Interviewer: The target is a DUF86 domain-containing protein from Endozoicomonadaceae.

Target sequence: MDDVLLNKMAIIERCLARVDEEYCGHEEELMTNFTRQDAIILNIQRACQACIDMGNRTLALLKSQTVQESREVFDVLAEKKIISAELAHRMKMMVGFRNIAVHEYQRLDINIMKAVIEEHLGDLRFFGKTLLASQLD

Starting binder sequence: MSRKEKKLKRIEGVLEPELTPEEKRRYPGLFAEIRRLIRRVRERGEASEEEIDELLDRFYEVLEEKLGDEAEVIHWILQ

Structure prediction before any mutation:
């Protein structure tokens, strides 16, 4: 098992645990607690980057072509049938959220943040596990 | 709160701050329908998937007009 992939998976799990710690039991105060918002956003950003890094590492191990954009890595992984087209789409949408969060700090809607936390973080974990499983052949 | 009520309240919460009173008049049926569905789900626990899907489609039209390319991401998040 590749050590870089294992380290990135550990980062994903740690970041998701940090998000859960800051959100669960604190949902009502989230709108006014900017420290929690910042911690949540930072950890989601880190988890997304770790997913991108895992994707690029997987392609490097397959001696694939260089990927020009971070979201492009998911399309190449799907083209090579390492992940499904559906998972590639969900991962691209999550990176889209990261880009919005980076550029819209003061304007990020709390309902959007809550929906991401509650409905979409599992895709990051599933992606990482899917890439690790692809190494076991 | 039920998953349907939570979803509808999130949709309303994203839309209302984005629109001026003038713009809300442009979409009068949308806000009335969102509030009607929230009340029905709260009182009876029921809204059909078709009603929610139609609302999300109209929601996407408003988002695209206001937010452009980011609308696809936000629409996906709220589904």
């Amino acid at each position: 098992m590749d050590d870089v992939l294992l380290n990135k998976m550990a980062i994903i799990e740690r970041c998701l645990a940090r998000v859960d710690e800051e959100y669960c039991g604190h949902e009502e105060e989230l709108m006014t607690n900017f420290t929690r918002q910042d911690a949540i956003i930072l950890n989601i950003q880190r988890a997304c980057q770790a997913c991108i890094d895992m994707g690029n590492r997987t392609l490097a191990l397959l001696k694939s072509q260089t990927v020009q954009e971070s979201r492009e890595v998911f399309d190449v992984l799907a083209e090579k049938k390492i992940i499904s087209a559906e998972l590639a789409h969900r991962m691209k949408m999550m990176v889209g959220f990261r880009n919005i969060a980076v550029h819209e700090y003061q304007r990020l809607d709390i309902n959007i943040m809550k929906a991401v936390i509650e409905e979409h973080l599992g895709d990051l974990r599933f992606f990482g596990k899917t890439l690790l499983a692809s190494q076991l052949d | 709160m039920s998953r349907k009520e939570k979803k509808l309240k999130r949709i309303e919460g994203v839309l209302e701050p984005e629109l001026t009173p003038e713009e809300k008049r442009r979409y009068p049926g949308l806000f009335a329908e969102i509030r009607r569905l929230i009340r029905r789900v709260r009182e009876r626990g029921e809204a059909s998937e078709e009603e929610i899907d139609e609302l999300l489609d109209r929601f996407y039209e408003v988002l695209e007009e206001k937010l452009g390319d980011e609308a696809e991401v936000i629409h996906w998040i709220l589904q």

Designer: All structures and binding effects here are predictions from modelled interfaces, not measurements.

Interviewer: The first round makes Glu70Asp, Glu72Tyr, Trp76Gln and Ile77Val in the starting binder, our reference. Do they confer improved recognition of the target?

Designer: No, predicted recognition worsens sharply. In the reference, loop residue Glu70 rests on the target's Ile100, while Glu72, Trp76 and Ile77 line the binder's fifth helix against a patch that includes the target's Met93 and Phe97. The variant has no reliable placement. Losing hydrophobic bulk at 76 and 77 could explain that, but no edit is isolated.

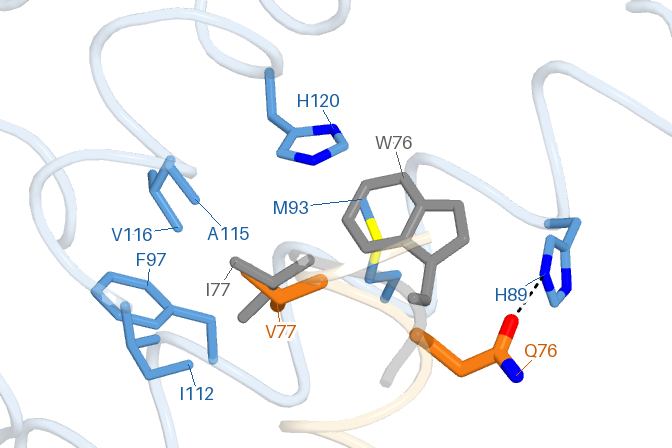
Binder edits Ile77Val and Trp76Gln near the target's Met93, Phe97 and His120, with old side chains gray, new ones orange and target residues blue. Dashes in these pictures mark polar contacts in a single prediction; only those that persist from model to model count as bonds in the text.

Interviewer: What is the expected binding outcome of Trp76Glu alone?

Designer: Probably much diminished binding. The tryptophan lies against the target's Arg90, Met93, Met94 and His120, and with glutamate the model finds no convincing fit. A small, charged group presumably cannot replace a broad ring over the methionines, even with an arginine nearby.

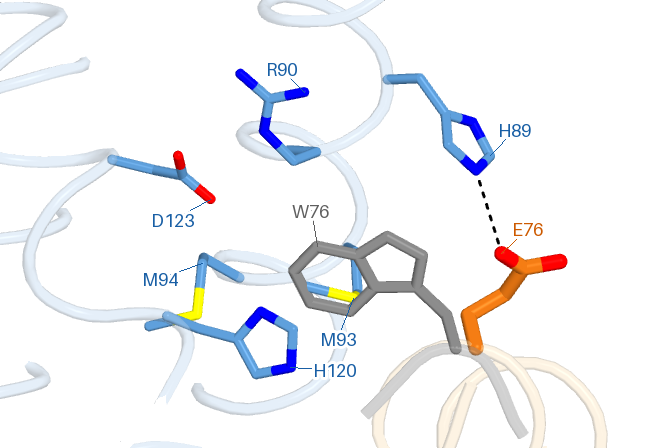
Binder edit Trp76Glu with the target's Arg90, Met93, Met94 and His120.

Interviewer: Is the Val73Met variant a stronger binder than the reference?

Designer: No, it is predicted to be weaker. Val73, on the fifth helix, nestles against the target's Gly96, Phe97 and Ile100. Methionine is also hydrophobic, yet leaves the docking uncertain, so this spot may have room only for a compact side chain.

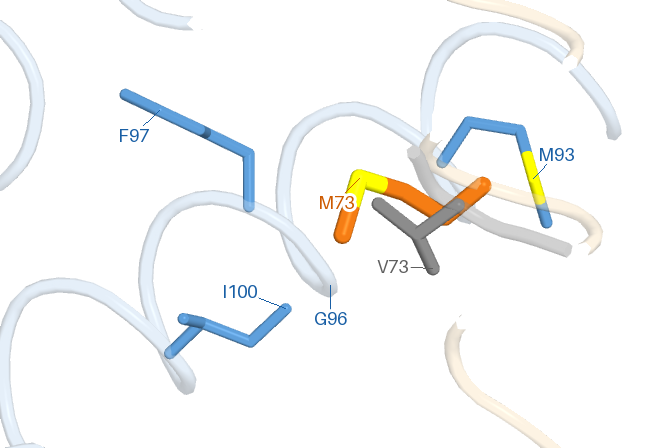
Binder edit Val73Met with the target's Gly96, Phe97 and Ile100.

Interviewer: Do Lys6Tyr, Gly13Arg, Ile77Leu and Leu78Ala make the association less stable?

Designer: Yes, the modelled association becomes far less stable. On the binder's first helix, Lys6 forms a salt bridge with the target's Glu118, and Gly13 grazes its Asp109 and Asn111. On the fifth, Ile77 is well packed and Leu78 only lightly engaged. Tyrosine cannot keep that salt bridge, but with no trustworthy complex the blame cannot be divided.

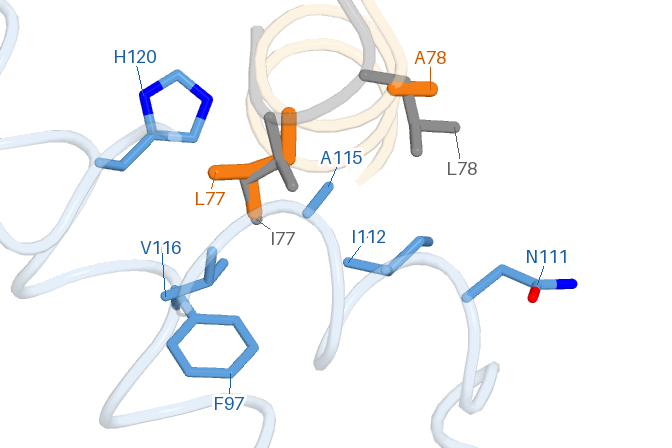
Binder edits Ile77Leu and Leu78Ala with the target's Phe97, Ile112, Ala115 and Val116.

Interviewer: Say whether Arg10Glu raises binding.

Designer: It doesn't; it lowers predicted binding steeply. Arg10 reaches from the first helix across the target's Asn111, Lys114 and Ala115 and pairs with its Glu118. Reversing the charge likely turns that attraction into repulsion, and no clear binding mode remains.

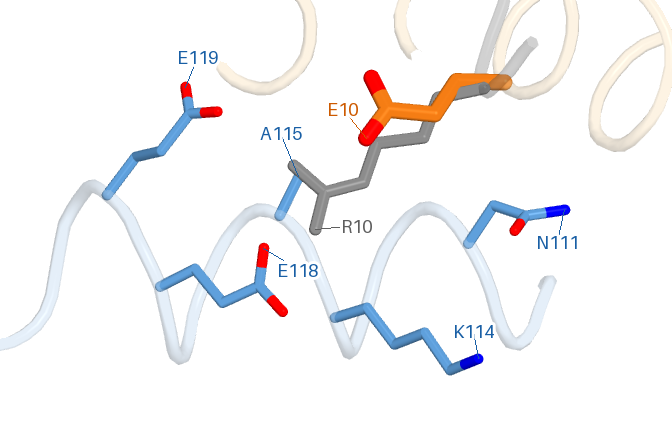
Binder edit Arg10Glu with the target's Asn111, Lys114, Ala115 and Glu118.

Interviewer: Does Ile77Asn improve recognition?

Designer: No, computed recognition is much worse. Ile77 sits among the target's Phe97, Ile112, Ala115 and Val116, with a backbone hydrogen bond to its His120. The variant's position is unresolved, plausibly because a polar amide gives up water and finds few partners among those hydrophobic side chains.

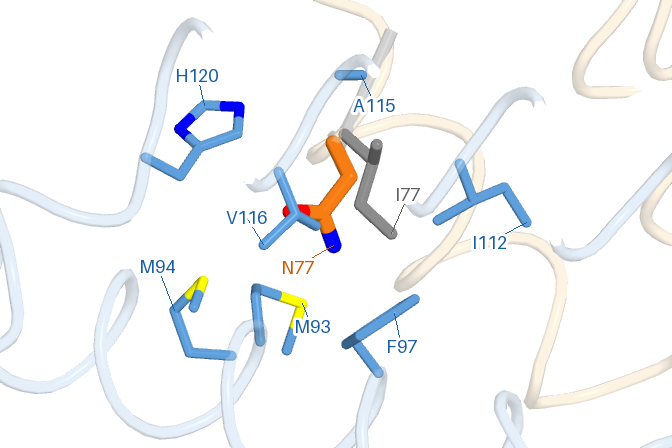
Binder edit Ile77Asn with the target's Phe97, Ile112, Val116 and His120.

Interviewer: What should we expect from Lys6Glu, Glu70Gln, Glu72Asp and Leu78Met together?

Designer: Probably far poorer binding. The edits at 70, 72 and 78 are chemically mild, whereas Lys6Glu puts an acid where the binder paired with the target's Glu118. That is a natural suspect, though it is not tested alone and the model offers no dependable new contacts.

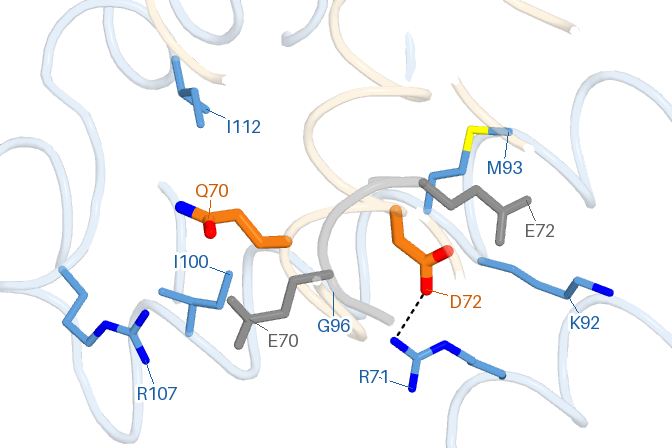
Binder edits Glu72Asp and Glu70Gln with the target's Met93, Gly96 and Ile100.

Interviewer: Do Arg3Phe, Lys6Tyr, Glu72Ile and Ile77Phe give a stronger binder?

Designer: No, a much weaker one by prediction. The first two remove the first helix's salt bridges from Arg3 to the target's Glu119 and from Lys6 to its Glu118. The others change the packing on its Met93 and Phe97. Lost charges or crowding at 77 might each explain why the variant fails to settle on the target.

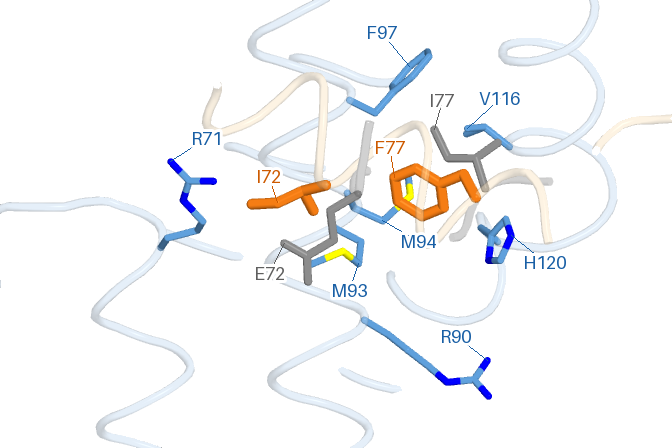
Binder edits Ile77Phe and Glu72Ile with the target's Met93, Phe97 and Val116.

Interviewer: Does Pro17Ser make the association less stable?

Designer: No, the predicted association becomes far more stable. Pro17, in the first helix, has no lasting contact with the target, while serine hydrogen-bonds to the target's Asp109. Removing proline may also relax the helix. Elsewhere, the binder's Arg10 leaves the target's Lys114, and its Glu70 eases away from the like-charged target Glu104. This becomes the reference.

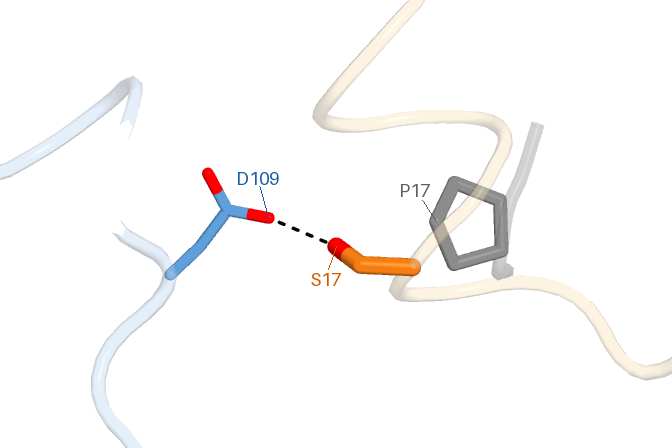
Binder edit Pro17Ser with the target's Asp109.

Interviewer: Say whether Leu78Phe raises binding.

Designer: It does, in the model. Leucine, near the end of the fifth helix, only brushes the target's Asn111 and Ala115, whereas phenylalanine lies against its Ile112 and Ala115. The larger ring seems to fill spare room. The binder's Arg10 shifts from the target's Ala115 back to Lys114, and its Ile77 loses the target's Ile112. Phe78 joins the reference.

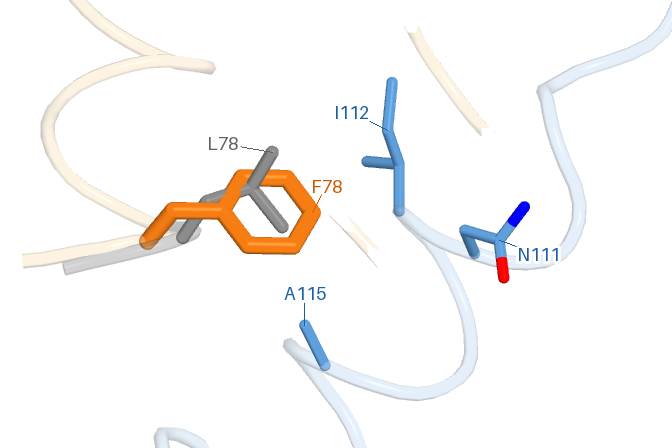
Binder edit Leu78Phe with the target's Asn111, Ile112 and Ala115.

Interviewer: Does Glu70Arg confer improved recognition?

Designer: No; predicted recognition is essentially unaffected. In this reference, Glu70 touches the target's Ile100 and is again close to its acidic Glu104. Arginine keeps the Ile100 contact, leans on Glu104 and forms a salt bridge with it. Perhaps a charge pair between loops gains little over contact with water. The reference keeps glutamate.

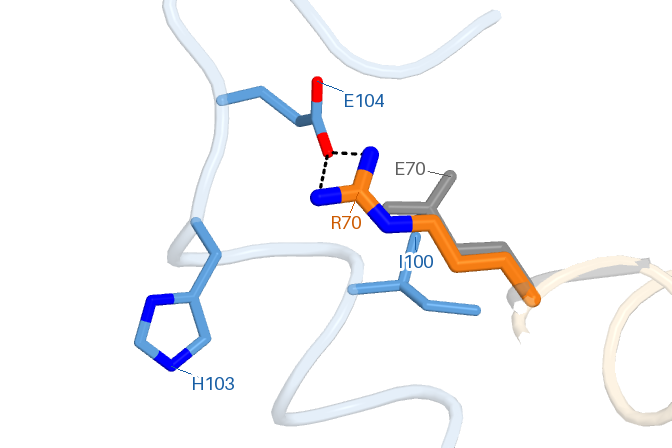
Binder edit Glu70Arg with the target's Ile100 and Glu104.

Interviewer: What is the expected outcome of Lys9Ile, Glu64Lys, Gly68Pro and Glu70Arg together?

Designer: Probably improved binding. Arg70 again bridges to the target's Glu104. Position 9 in the first helix, 64 in the fourth and 68 in a loop make no consistent target contact before or after. Since Glu70Arg alone is neutral, the other edits presumably contribute, perhaps by steadying the binder's fold, but the contacts don't explain it. All four enter the reference.

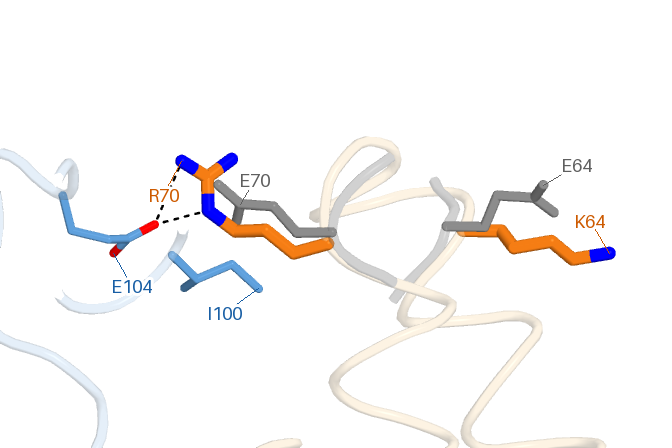
Binder edits Glu70Arg and Glu64Lys with the target's Ile100 and Glu104.

Interviewer: Is a variant with Arg3Leu, Gly13Phe, Arg70Lys and Phe78Val a stronger binder?

Designer: No, it is predicted to be far weaker. Leucine cannot keep Arg3's salt bridge to the target's Glu119, valine gives up the ring on its Ile112 and Ala115, and phenylalanine adds bulk where Gly13 skims its Asp109 and Asn111. Lysine preserves the charge at 70. The complex is too uncertain to single out a cause.

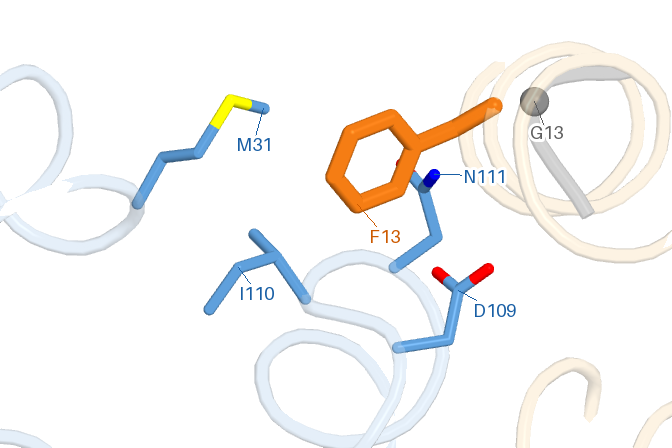
Binder edit Gly13Phe, laid onto the earlier design's pose, with the target's Asp109, Ile110 and Asn111.

Interviewer: Does Arg70Lys by itself make the association less stable?

Designer: No, computed stability is about the same. Lysine keeps the contact with the target's Ile100 and the salt bridge to its Glu104, losing only the packing against Glu104. That points to the other edits as the trouble in the previous round. Arg70 stays.

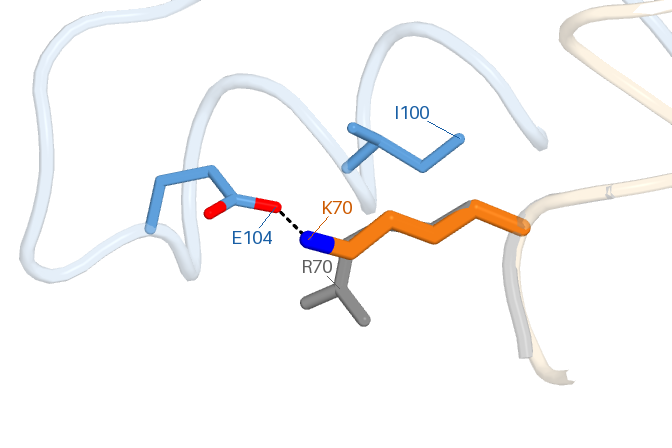
Binder edit Arg70Lys with the target's Ile100 and Glu104.

Interviewer: Say whether Val14Lys raises binding.

Designer: It doesn't; predicted binding falls a long way. Val14, on the first helix, makes only glancing contact with the target's Asp109, Asn111 and Ile112. Lysine presses on Asp109 and Ile112 without forming a salt bridge. The binder's Arg10 loses the target's Asn111 and Lys114, and its Phe78 loses the target's Ala115, though both find other contacts. A long, charged side chain may be disturbing its neighbors' fit.

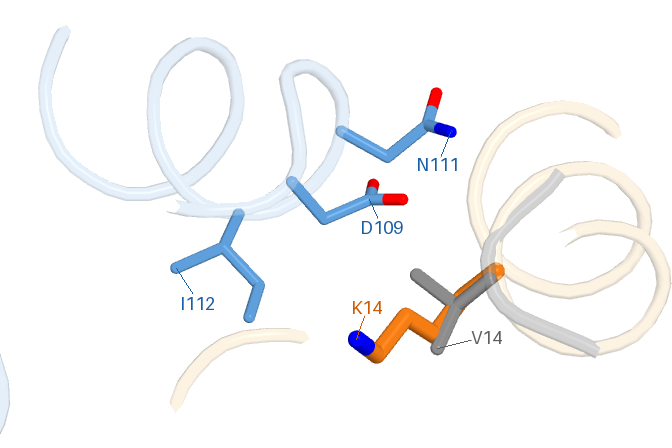
Binder edit Val14Lys with the target's Asp109, Asn111 and Ile112.

Interviewer: Does Glu72Asp improve recognition?

Designer: No; modelled recognition hardly changes. Glutamate rests on the target's Met93, and the shorter aspartate scarcely reaches it, which suggests that this contact contributes little. The reference keeps Glu72.

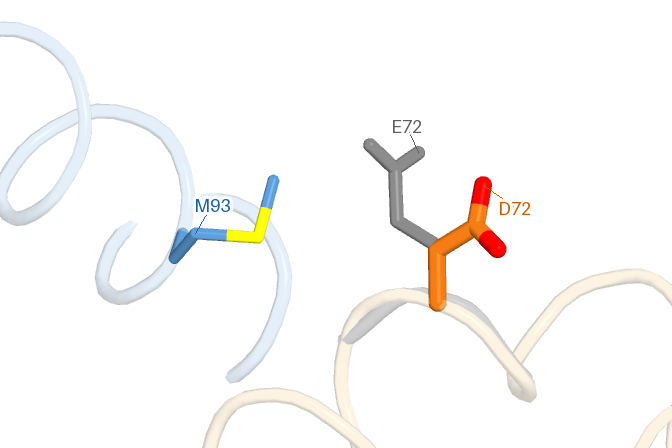
Binder edit Glu72Asp with the target's Met93.

Interviewer: What is the expected outcome of Phe78Leu?

Designer: Probably diminished binding. The ring's packing on the target's Ile112 and Ala115 gives way to a light touch on its Asn111 and Ala115. The binder's Val14 and Ile77 close on the target's Ile112, and its Arg10 on Ala115, apparently without compensating. This mirrors the earlier gain, and Phe78 stays.

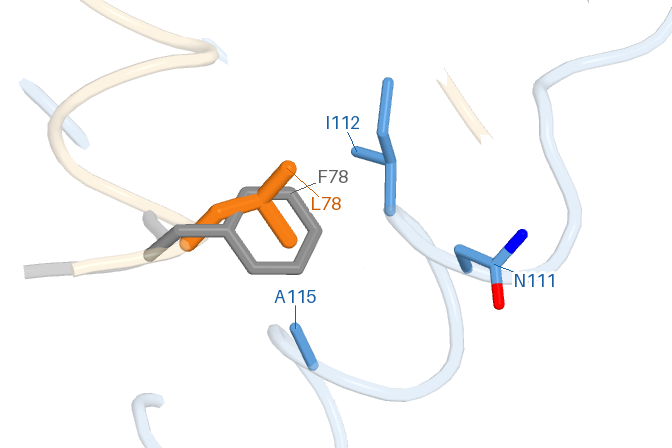
Binder edit Phe78Leu with the target's Asn111, Ile112 and Ala115.

Interviewer: Which design is best overall?

Designer: The one from round twelve, carrying Lys9Ile, Pro17Ser, Glu64Lys, Gly68Pro, Glu70Arg and Leu78Phe. It is predicted to bind far better than the start, with a confidently modelled interface.

Final binder sequence: MSRKEKKLIRIEGVLESELTPEEKRRYPGLFAEIRRLIRRVRERGEASEEEIDELLDRFYEVLKEKLPDRAEVIHWIFQ

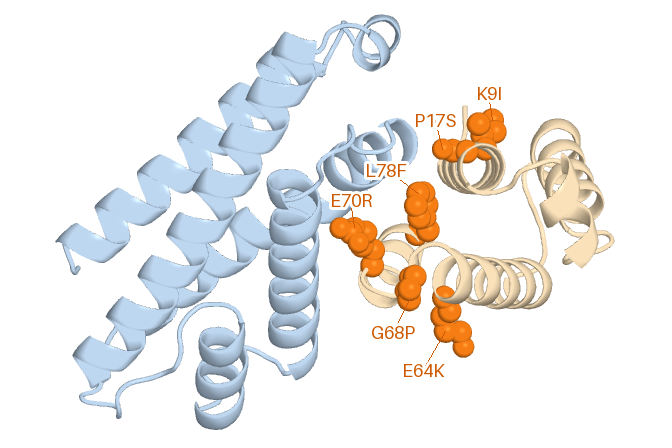
The whole final complex, with the target pale blue, the binder pale orange and side chains that differ from the start as orange spheres.

Interviewer: What does this target want from a binder?

Designer: The predictions favor a hydrophobic face on the binder's fifth helix: compact Val73 on the target's Gly96 and Phe97, Ile74 on its Ile112, broad Trp76 over its Met93 and Met94, Ile77 against its Phe97 and Val116, and aromatic Phe78 on its Ile112 and Ala115. On the first helix, they favor positive charges facing the target's Glu118 and Glu119, most clearly at 10, since 3 and 6 change only alongside other edits. Serine is preferred to proline at 17, although its hydrogen bond is not among the final design's main contacts. Binder position 70 accepts glutamate, arginine or lysine, and 72 either acid.

The predictions argue against an acid at binder positions 10 or 76, a polar residue at 77, a longer side chain at 73, a smaller one at 78, and lysine at 14.